An antibody Fv against the copper resistance protein NlpE

The starting design is an antibody Fv that sits on NlpE, a protein from Gammaproteobacteria, by way of its heavy-chain loops. All structures and outcomes here are computed predictions, and none has been measured. Numbering is sequential along each chain.

Target sequence: MSGYRLATTLMMTLLISACATVEPEPAPKQYGTWSGTLPCADCAGIETRLTLFAQPRTYVLEEAYKGKPEPIEHSGTWSLLPPENAMDLGRIVLTNEKGTVDRQFRRLPEGGLKMLGKDGKDIRSELNYTLERKRISD

Starting design: VH: EVQLVESGGGLVQPGGSLRLSCAASGFNFEAAAIHWVRQAPGKGLEWVASIEYVFGDTYYADSVKGRFTISADTSKNTAYLQMNSLRAEDTAVYYCARSPIDGGIPRYYLDYWGQGTLVTVSS VL: DIQMTQSPSSLSASVGDRVTITCRASQSISSKLAWYQQKPGKAPKLLIYSASSLQSGVPSRFSGSRSGTDFTLTISSLQPEDFATYYCQQSYSYPWTFGQGTKVEIK

In CDR-H3, heavy-chain Asp102 and Gly103 hydrogen-bond to the backbone of target Ala41 and Pro39, while heavy-chain Ile105 lies against target Arg103 and Met115. Heavy-chain Asn28 and Ala31, in CDR-H1, also meet target Ala41. Salt bridges join heavy-chain Arg98 to target Asp42 and heavy-chain Glu52 to target Lys118. Each mutant is compared with the reference, the best design so far.

With aspartate in place of light-chain Ser30, in CDR-L1, predicted affinity is higher. Neither side chain holds a steady contact in this comparison, although heavy-chain Glu30 gains a hydrogen bond to target Ser125. The added negative charge may suit nearby target Lys98, but the contacts do not establish this. The mutant becomes the reference.

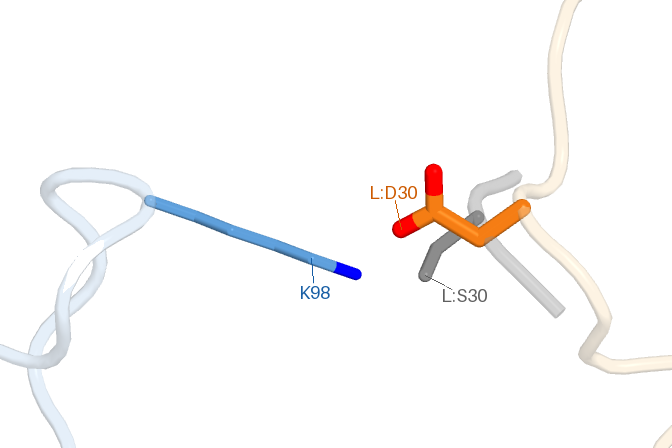
Aspartate in place of light-chain Ser30 near target Lys98, with the old side chain gray, the new one orange and target residues blue. These views use one predicted model apiece and draw its polar contacts as dashes; the discussion ignores those that don't recur across predictions.

Against the reference, a CDR-H2 mutant with lysine, tryptophan and tyrosine in place of heavy-chain Tyr53, Phe55 and Gly56 likely loses heavily on binding. Phe55 had rested on target Gly117 and Ile123, and the other two had grazed target Arg124. The mutant has no reliable pose. Added bulk and a positive charge near an arginine are both plausible causes.

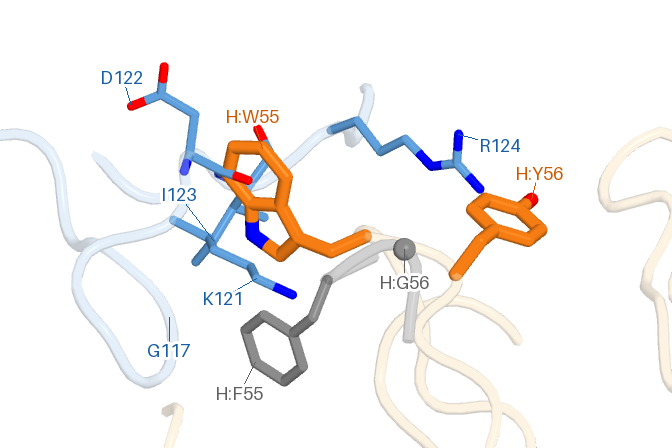
Tryptophan and tyrosine at heavy-chain 55 and 56, overlaid on the reference pose near target Gly117, Ile123 and Arg124.

Tryptophan, phenylalanine and lysine in place of heavy-chain Ala31, Pro100 and Tyr112 are together expected to lower affinity sharply. Ala31 had fitted against target Cys40 and Ala41, Pro100 had brushed target Ala41, and Tyr112 had no lasting contact. The mutant cannot be placed with confidence. Two large rings may crowd this target loop, though the three effects cannot be separated.

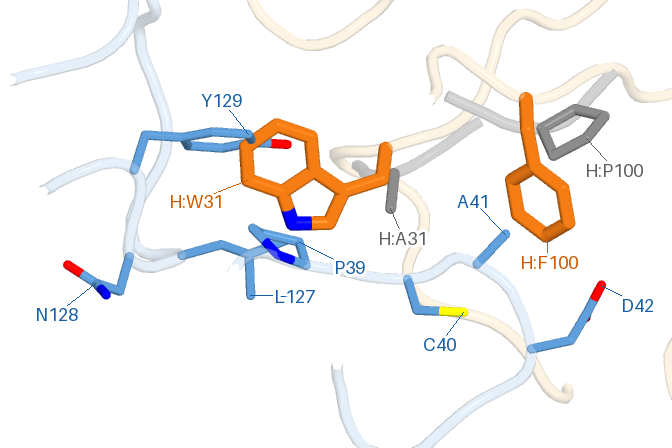
Tryptophan and phenylalanine at heavy-chain 31 and 100, overlaid on the reference pose near target Cys40, Ala41 and Leu127.

Versus the reference, the mutant with glutamate in place of heavy-chain Tyr53 is probably the weaker binder. Both side chains only skim target Arg124, and the carboxylate forms no salt bridge with it. Placing opposite charges near each other does not ensure that they pair, and the contacts leave the loss unexplained.

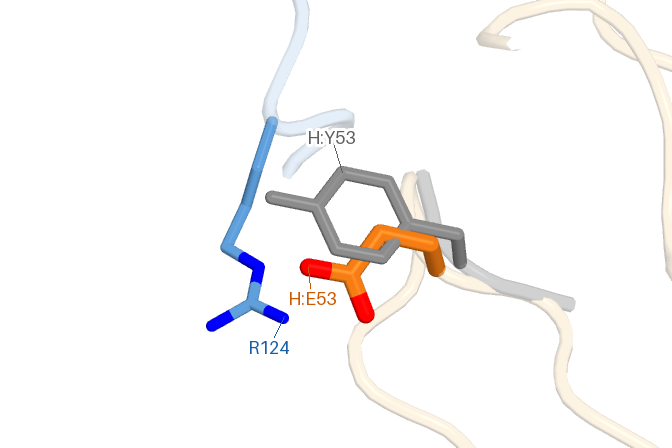
Glutamate in place of heavy-chain Tyr53 beside target Arg124.

If lysine were put in place of heavy-chain Arg107, in CDR-H3, binding would probably be much the same. The arginine lies near the like charge of target Arg103, whereas the lysine lightly touches target Tyr65. Neither seems to contribute much, and the reference keeps arginine.

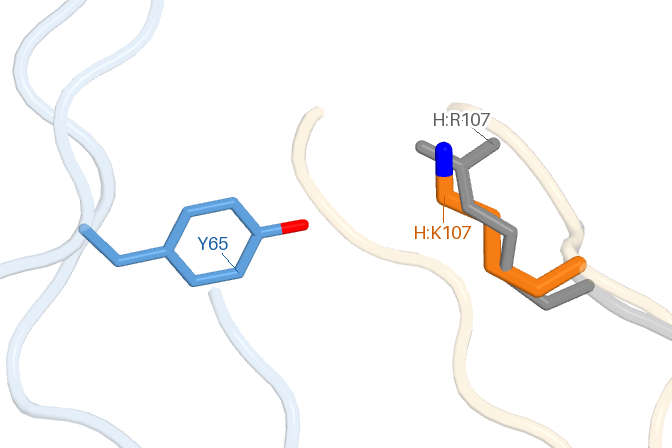
Lysine in place of heavy-chain Arg107 beside target Tyr65.

On this prediction, isoleucine, histidine and asparagine in place of heavy-chain Glu52, Phe55 and Gly103 would make binding far weaker. The originals supplied a salt bridge to target Lys118, nonpolar contact with target Gly117 and Ile123, and a backbone hydrogen bond to target Pro39. No dependable pose emerges. Isoleucine cannot form the salt bridge, histidine is more polar, and asparagine needs more room than glycine, so any of them could be responsible.

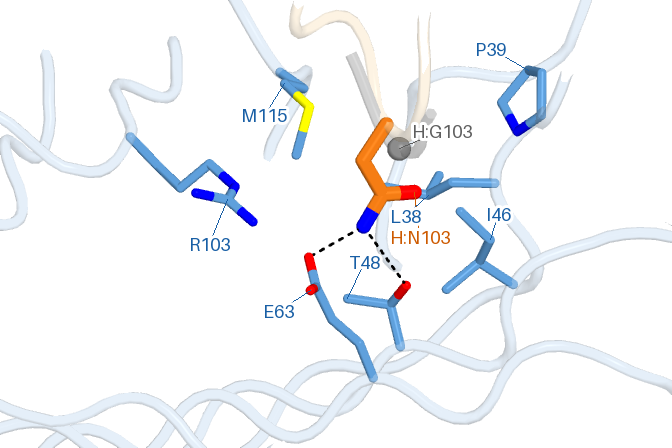
Asparagine in place of heavy-chain Gly103 among target Leu38, Pro39, Ile46 and Met115.

With isoleucine alone in place of heavy-chain Ala31, predicted affinity is much lower. Isoleucine keeps the contact with target Ala41 but loses Cys40, and the backbone hydrogen bond from heavy-chain Asn28 to target Ala41 disappears. New packing of heavy-chain Glu30 on target Ser125 and heavy-chain Val54 on target Arg124 does not compensate. A side chain that branches next to the backbone may fit poorly here.

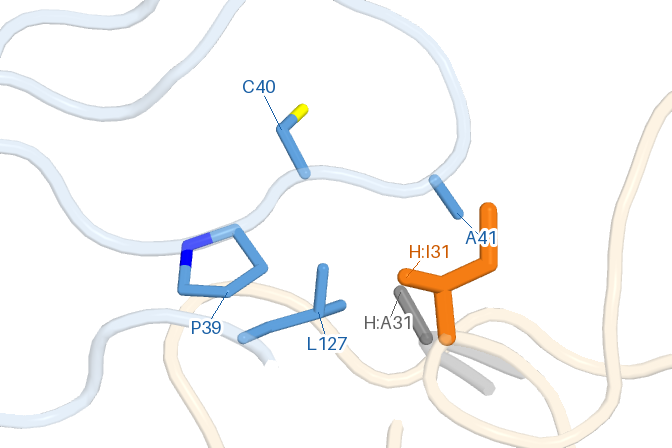
Isoleucine in place of heavy-chain Ala31 near target Pro39, Cys40, Ala41 and Leu127.

Against the reference, glutamate in place of heavy-chain Asp102 likely loses by a wide margin. The aspartate hydrogen-bonds to the backbone of target Ala41 and lies against target Tyr65, while the mutant finds no convincing pose. Since the charge is unchanged, the inference is that length matters: one extra methylene may carry the carboxylate past its partner.

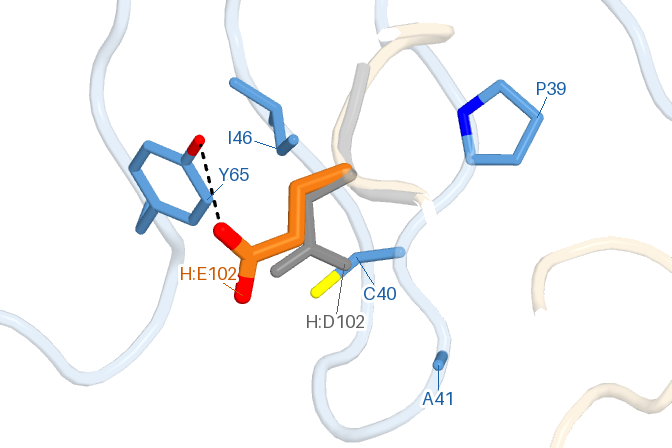
Glutamate in place of heavy-chain Asp102 near target Ala41 and Tyr65.

Arginine in place of heavy-chain Ala31 is expected to reduce affinity greatly. The Fv takes a different pose, in which the arginine hydrogen-bonds to the backbone of target Pro109, leaving behind target Cys40 and Ala41. A long, charged side chain appears ill suited to the original nonpolar patch.

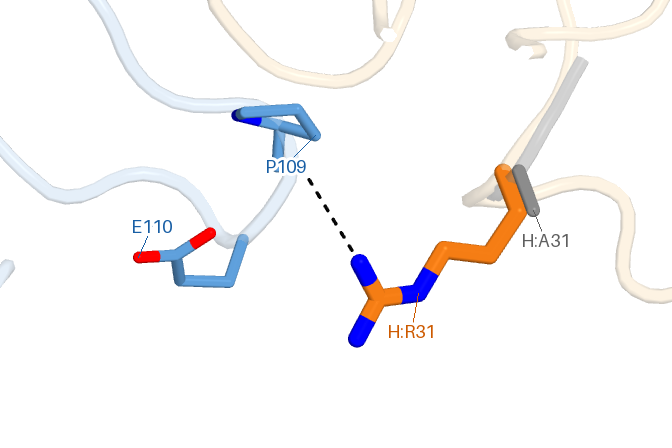
Arginine in place of heavy-chain Ala31 near target Pro109 and Glu110, with the old binder overlaid on the new pose.

Versus the reference, a mutant with glutamine in place of both heavy-chain Asp57 and Asp102 and tyrosine in place of heavy-chain Arg98 is probably a much weaker binder. Its pose is uncertain. Neutral side chains cannot keep the salt bridges from Asp57 to target Lys121 and from Arg98 to target Asp42. Glutamine at 102 also repeats the extra length of glutamate, which may disturb the contacts with target Ala41 and Tyr65.

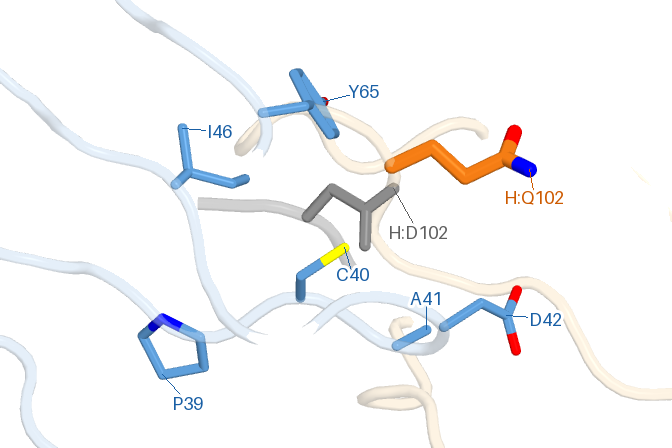
Glutamine in place of heavy-chain Asp102, overlaid on the reference pose near target Ala41, Asp42 and Tyr65.

If aspartate, leucine and asparagine were put in place of heavy-chain Tyr53, Ile101 and Gly104, binding would probably be severely compromised. The originals make only glancing contacts: Tyr53 with target Arg124, Ile101 with target Pro39, and Gly104 with target Met115 and Tyr129. Yet the mutant has no settled pose. Such light contacts hardly explain this, and a change in loop shape is one possibility.

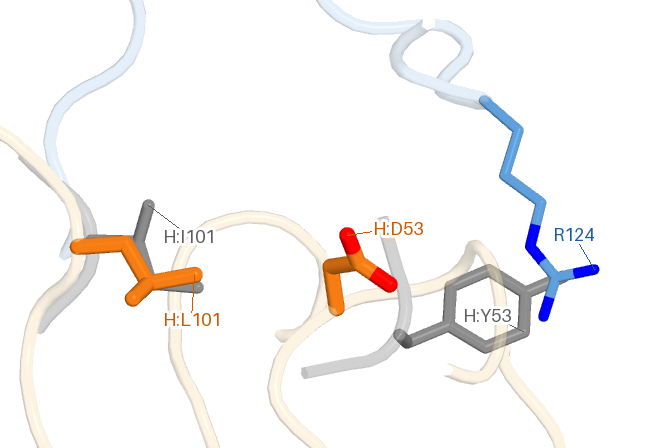
Aspartate and leucine at heavy-chain 53 and 101, overlaid on the reference pose with target Arg124.

On this prediction, leucine, lysine and glutamate in place of heavy-chain Ala31, Ile105 and Tyr108 would make binding stronger. Leucine gives up target Cys40 but spans target Pro39, Ala41 and Leu127, perhaps because it branches farther from the backbone than isoleucine. Lysine loses the contact with target Met115, still lies along target Arg103 despite their like charges, and gains a salt bridge to target Asp102. Glutamate drops the tyrosine's hydrogen bond to target Lys118 and finds no steady partner, and heavy-chain Asp57 now sits near the like charge of target Asp119.

The hydrogen bond from heavy-chain Asn28 is lost here too, so its loss alone is unlikely to explain the isoleucine result. No single mutation can be credited, and all three pass into the new reference.

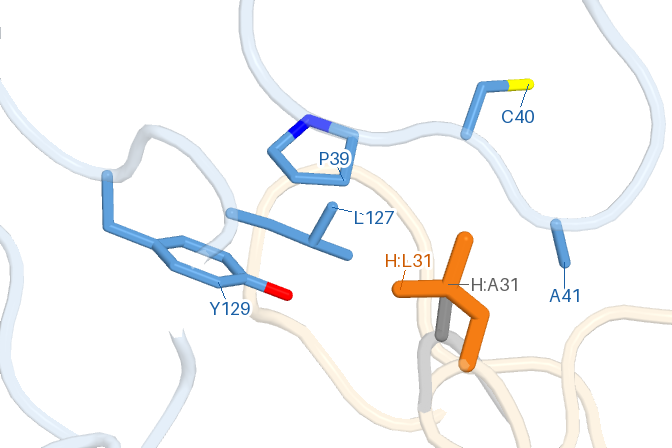
Leucine in place of heavy-chain Ala31 near target Pro39, Ala41 and Leu127.

With serine in place of heavy-chain Ala33, in CDR-H1, predicted affinity is lower. Neither residue has a steady contact with the target, and heavy-chain Arg107 even gains a hydrogen bond to target Tyr65. The contacts do not account for the decline, which may arise within the Fv.

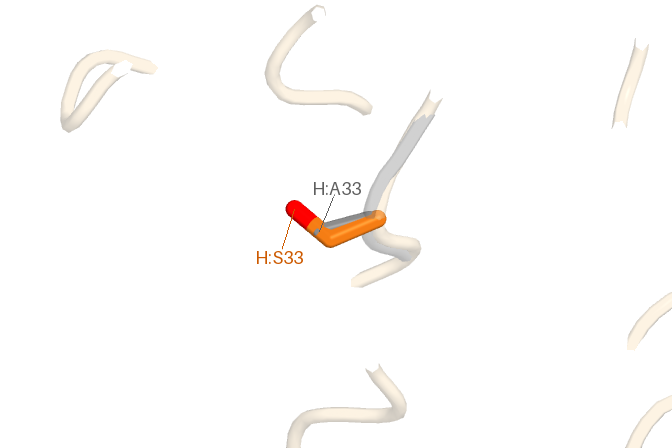
Serine in place of heavy-chain Ala33, with no target residue close enough to draw.

Against the reference, threonine in place of heavy-chain Val54 with leucine in place of both heavy-chain Phe55 and Gly103 likely loses a great deal of binding. Threonine keeps the backbone hydrogen bond to target Arg124 but no longer packs against target Ile123, and leucine at 55 only brushes the surface the ring had covered. Leucine at 103 reaches target Leu38, Ile46, Glu63, Arg103 and Met115, but the backbone bond to target Pro39 is gone, as is the packing of heavy-chain Lys105 on target Arg103. The new contacts apparently cannot repay these combined losses.

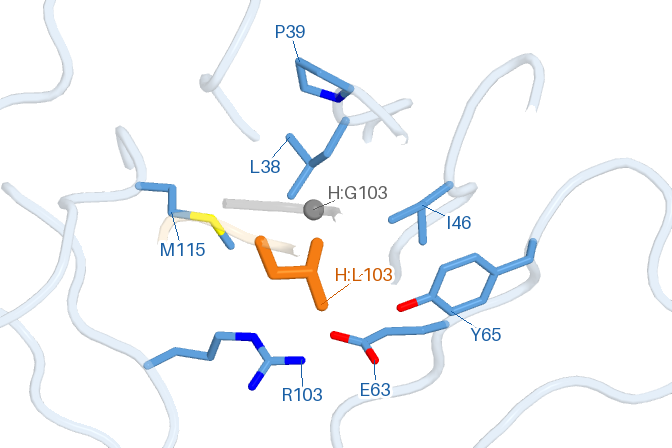
Leucine in place of heavy-chain Gly103 among target Leu38, Pro39, Ile46, Arg103 and Met115.

Valine in place of heavy-chain Tyr59, beside the CDR-H2 loop, is expected to lower affinity steeply. The tyrosine has no steady target contact in the current reference, yet the mutant yields no trustworthy pose. The contacts offer no explanation, though the ring may help support the loop.

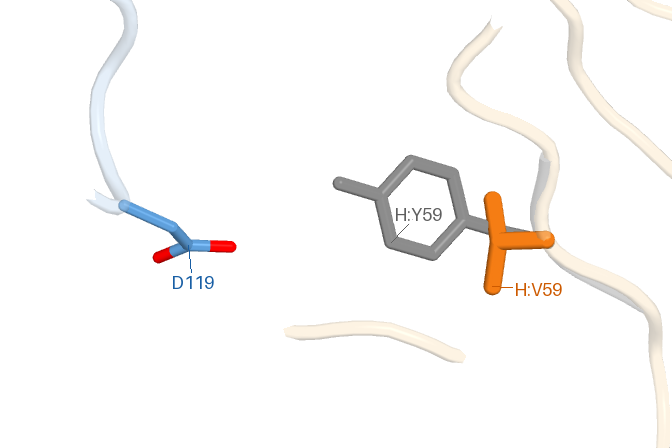
Valine in place of heavy-chain Tyr59, overlaid on the reference pose near target Asp119.

The best design overall combines light-chain Asp30 with heavy-chain Leu31, Lys105 and Glu108. It is predicted to bind far better than the starting design, with moderate confidence in the interface. In this complex, light-chain Asp30 does form a salt bridge with target Lys98.

Final design: VH: EVQLVESGGGLVQPGGSLRLSCAASGFNFELAAIHWVRQAPGKGLEWVASIEYVFGDTYYADSVKGRFTISADTSKNTAYLQMNSLRAEDTAVYYCARSPIDGGKPREYLDYWGQGTLVTVSS VL: DIQMTQSPSSLSASVGDRVTITCRASQSIDSKLAWYQQKPGKAPKLLIYSASSLQSGVPSRFSGSRSGTDFTLTISSLQPEDFATYYCQQSYSYPWTFGQGTKVEIK

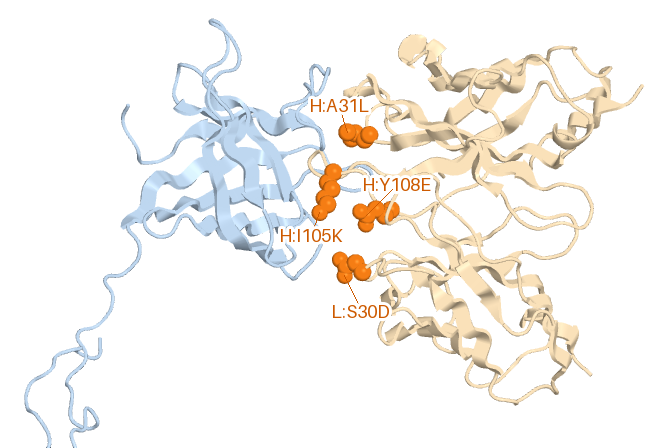
The whole final complex, with the target pale blue, the binder pale orange and the side chains that differ from the start as orange spheres.

For this target, the predictions favor a close fit to the loop from target Pro39 to Asp42, with short aspartate at heavy-chain 102, glycine at heavy-chain 103 for the backbone bond, and leucine or alanine at heavy-chain 31. They favor nonpolar heavy-chain Val54 and Phe55 against target Ile123. Around these lie complementary charges: heavy-chain Arg98, Lys105 and Asp57 facing target Asp42, Asp102 and Lys121, and light-chain Asp30 facing target Lys98. Of these preferences, only the aspartates at heavy-chain 102 and light-chain 30 rest on isolated comparisons, along with alanine over isoleucine or arginine at heavy-chain 31. The rest are inferred from contacts and combined mutations.

The predictions argue against isoleucine or arginine at heavy-chain 31, a longer side chain at heavy-chain 102 and, less directly, any side chain at heavy-chain 103. They also favor keeping heavy-chain Ala33, Tyr53 and Tyr59, which seem to matter despite having little or no contact with the target.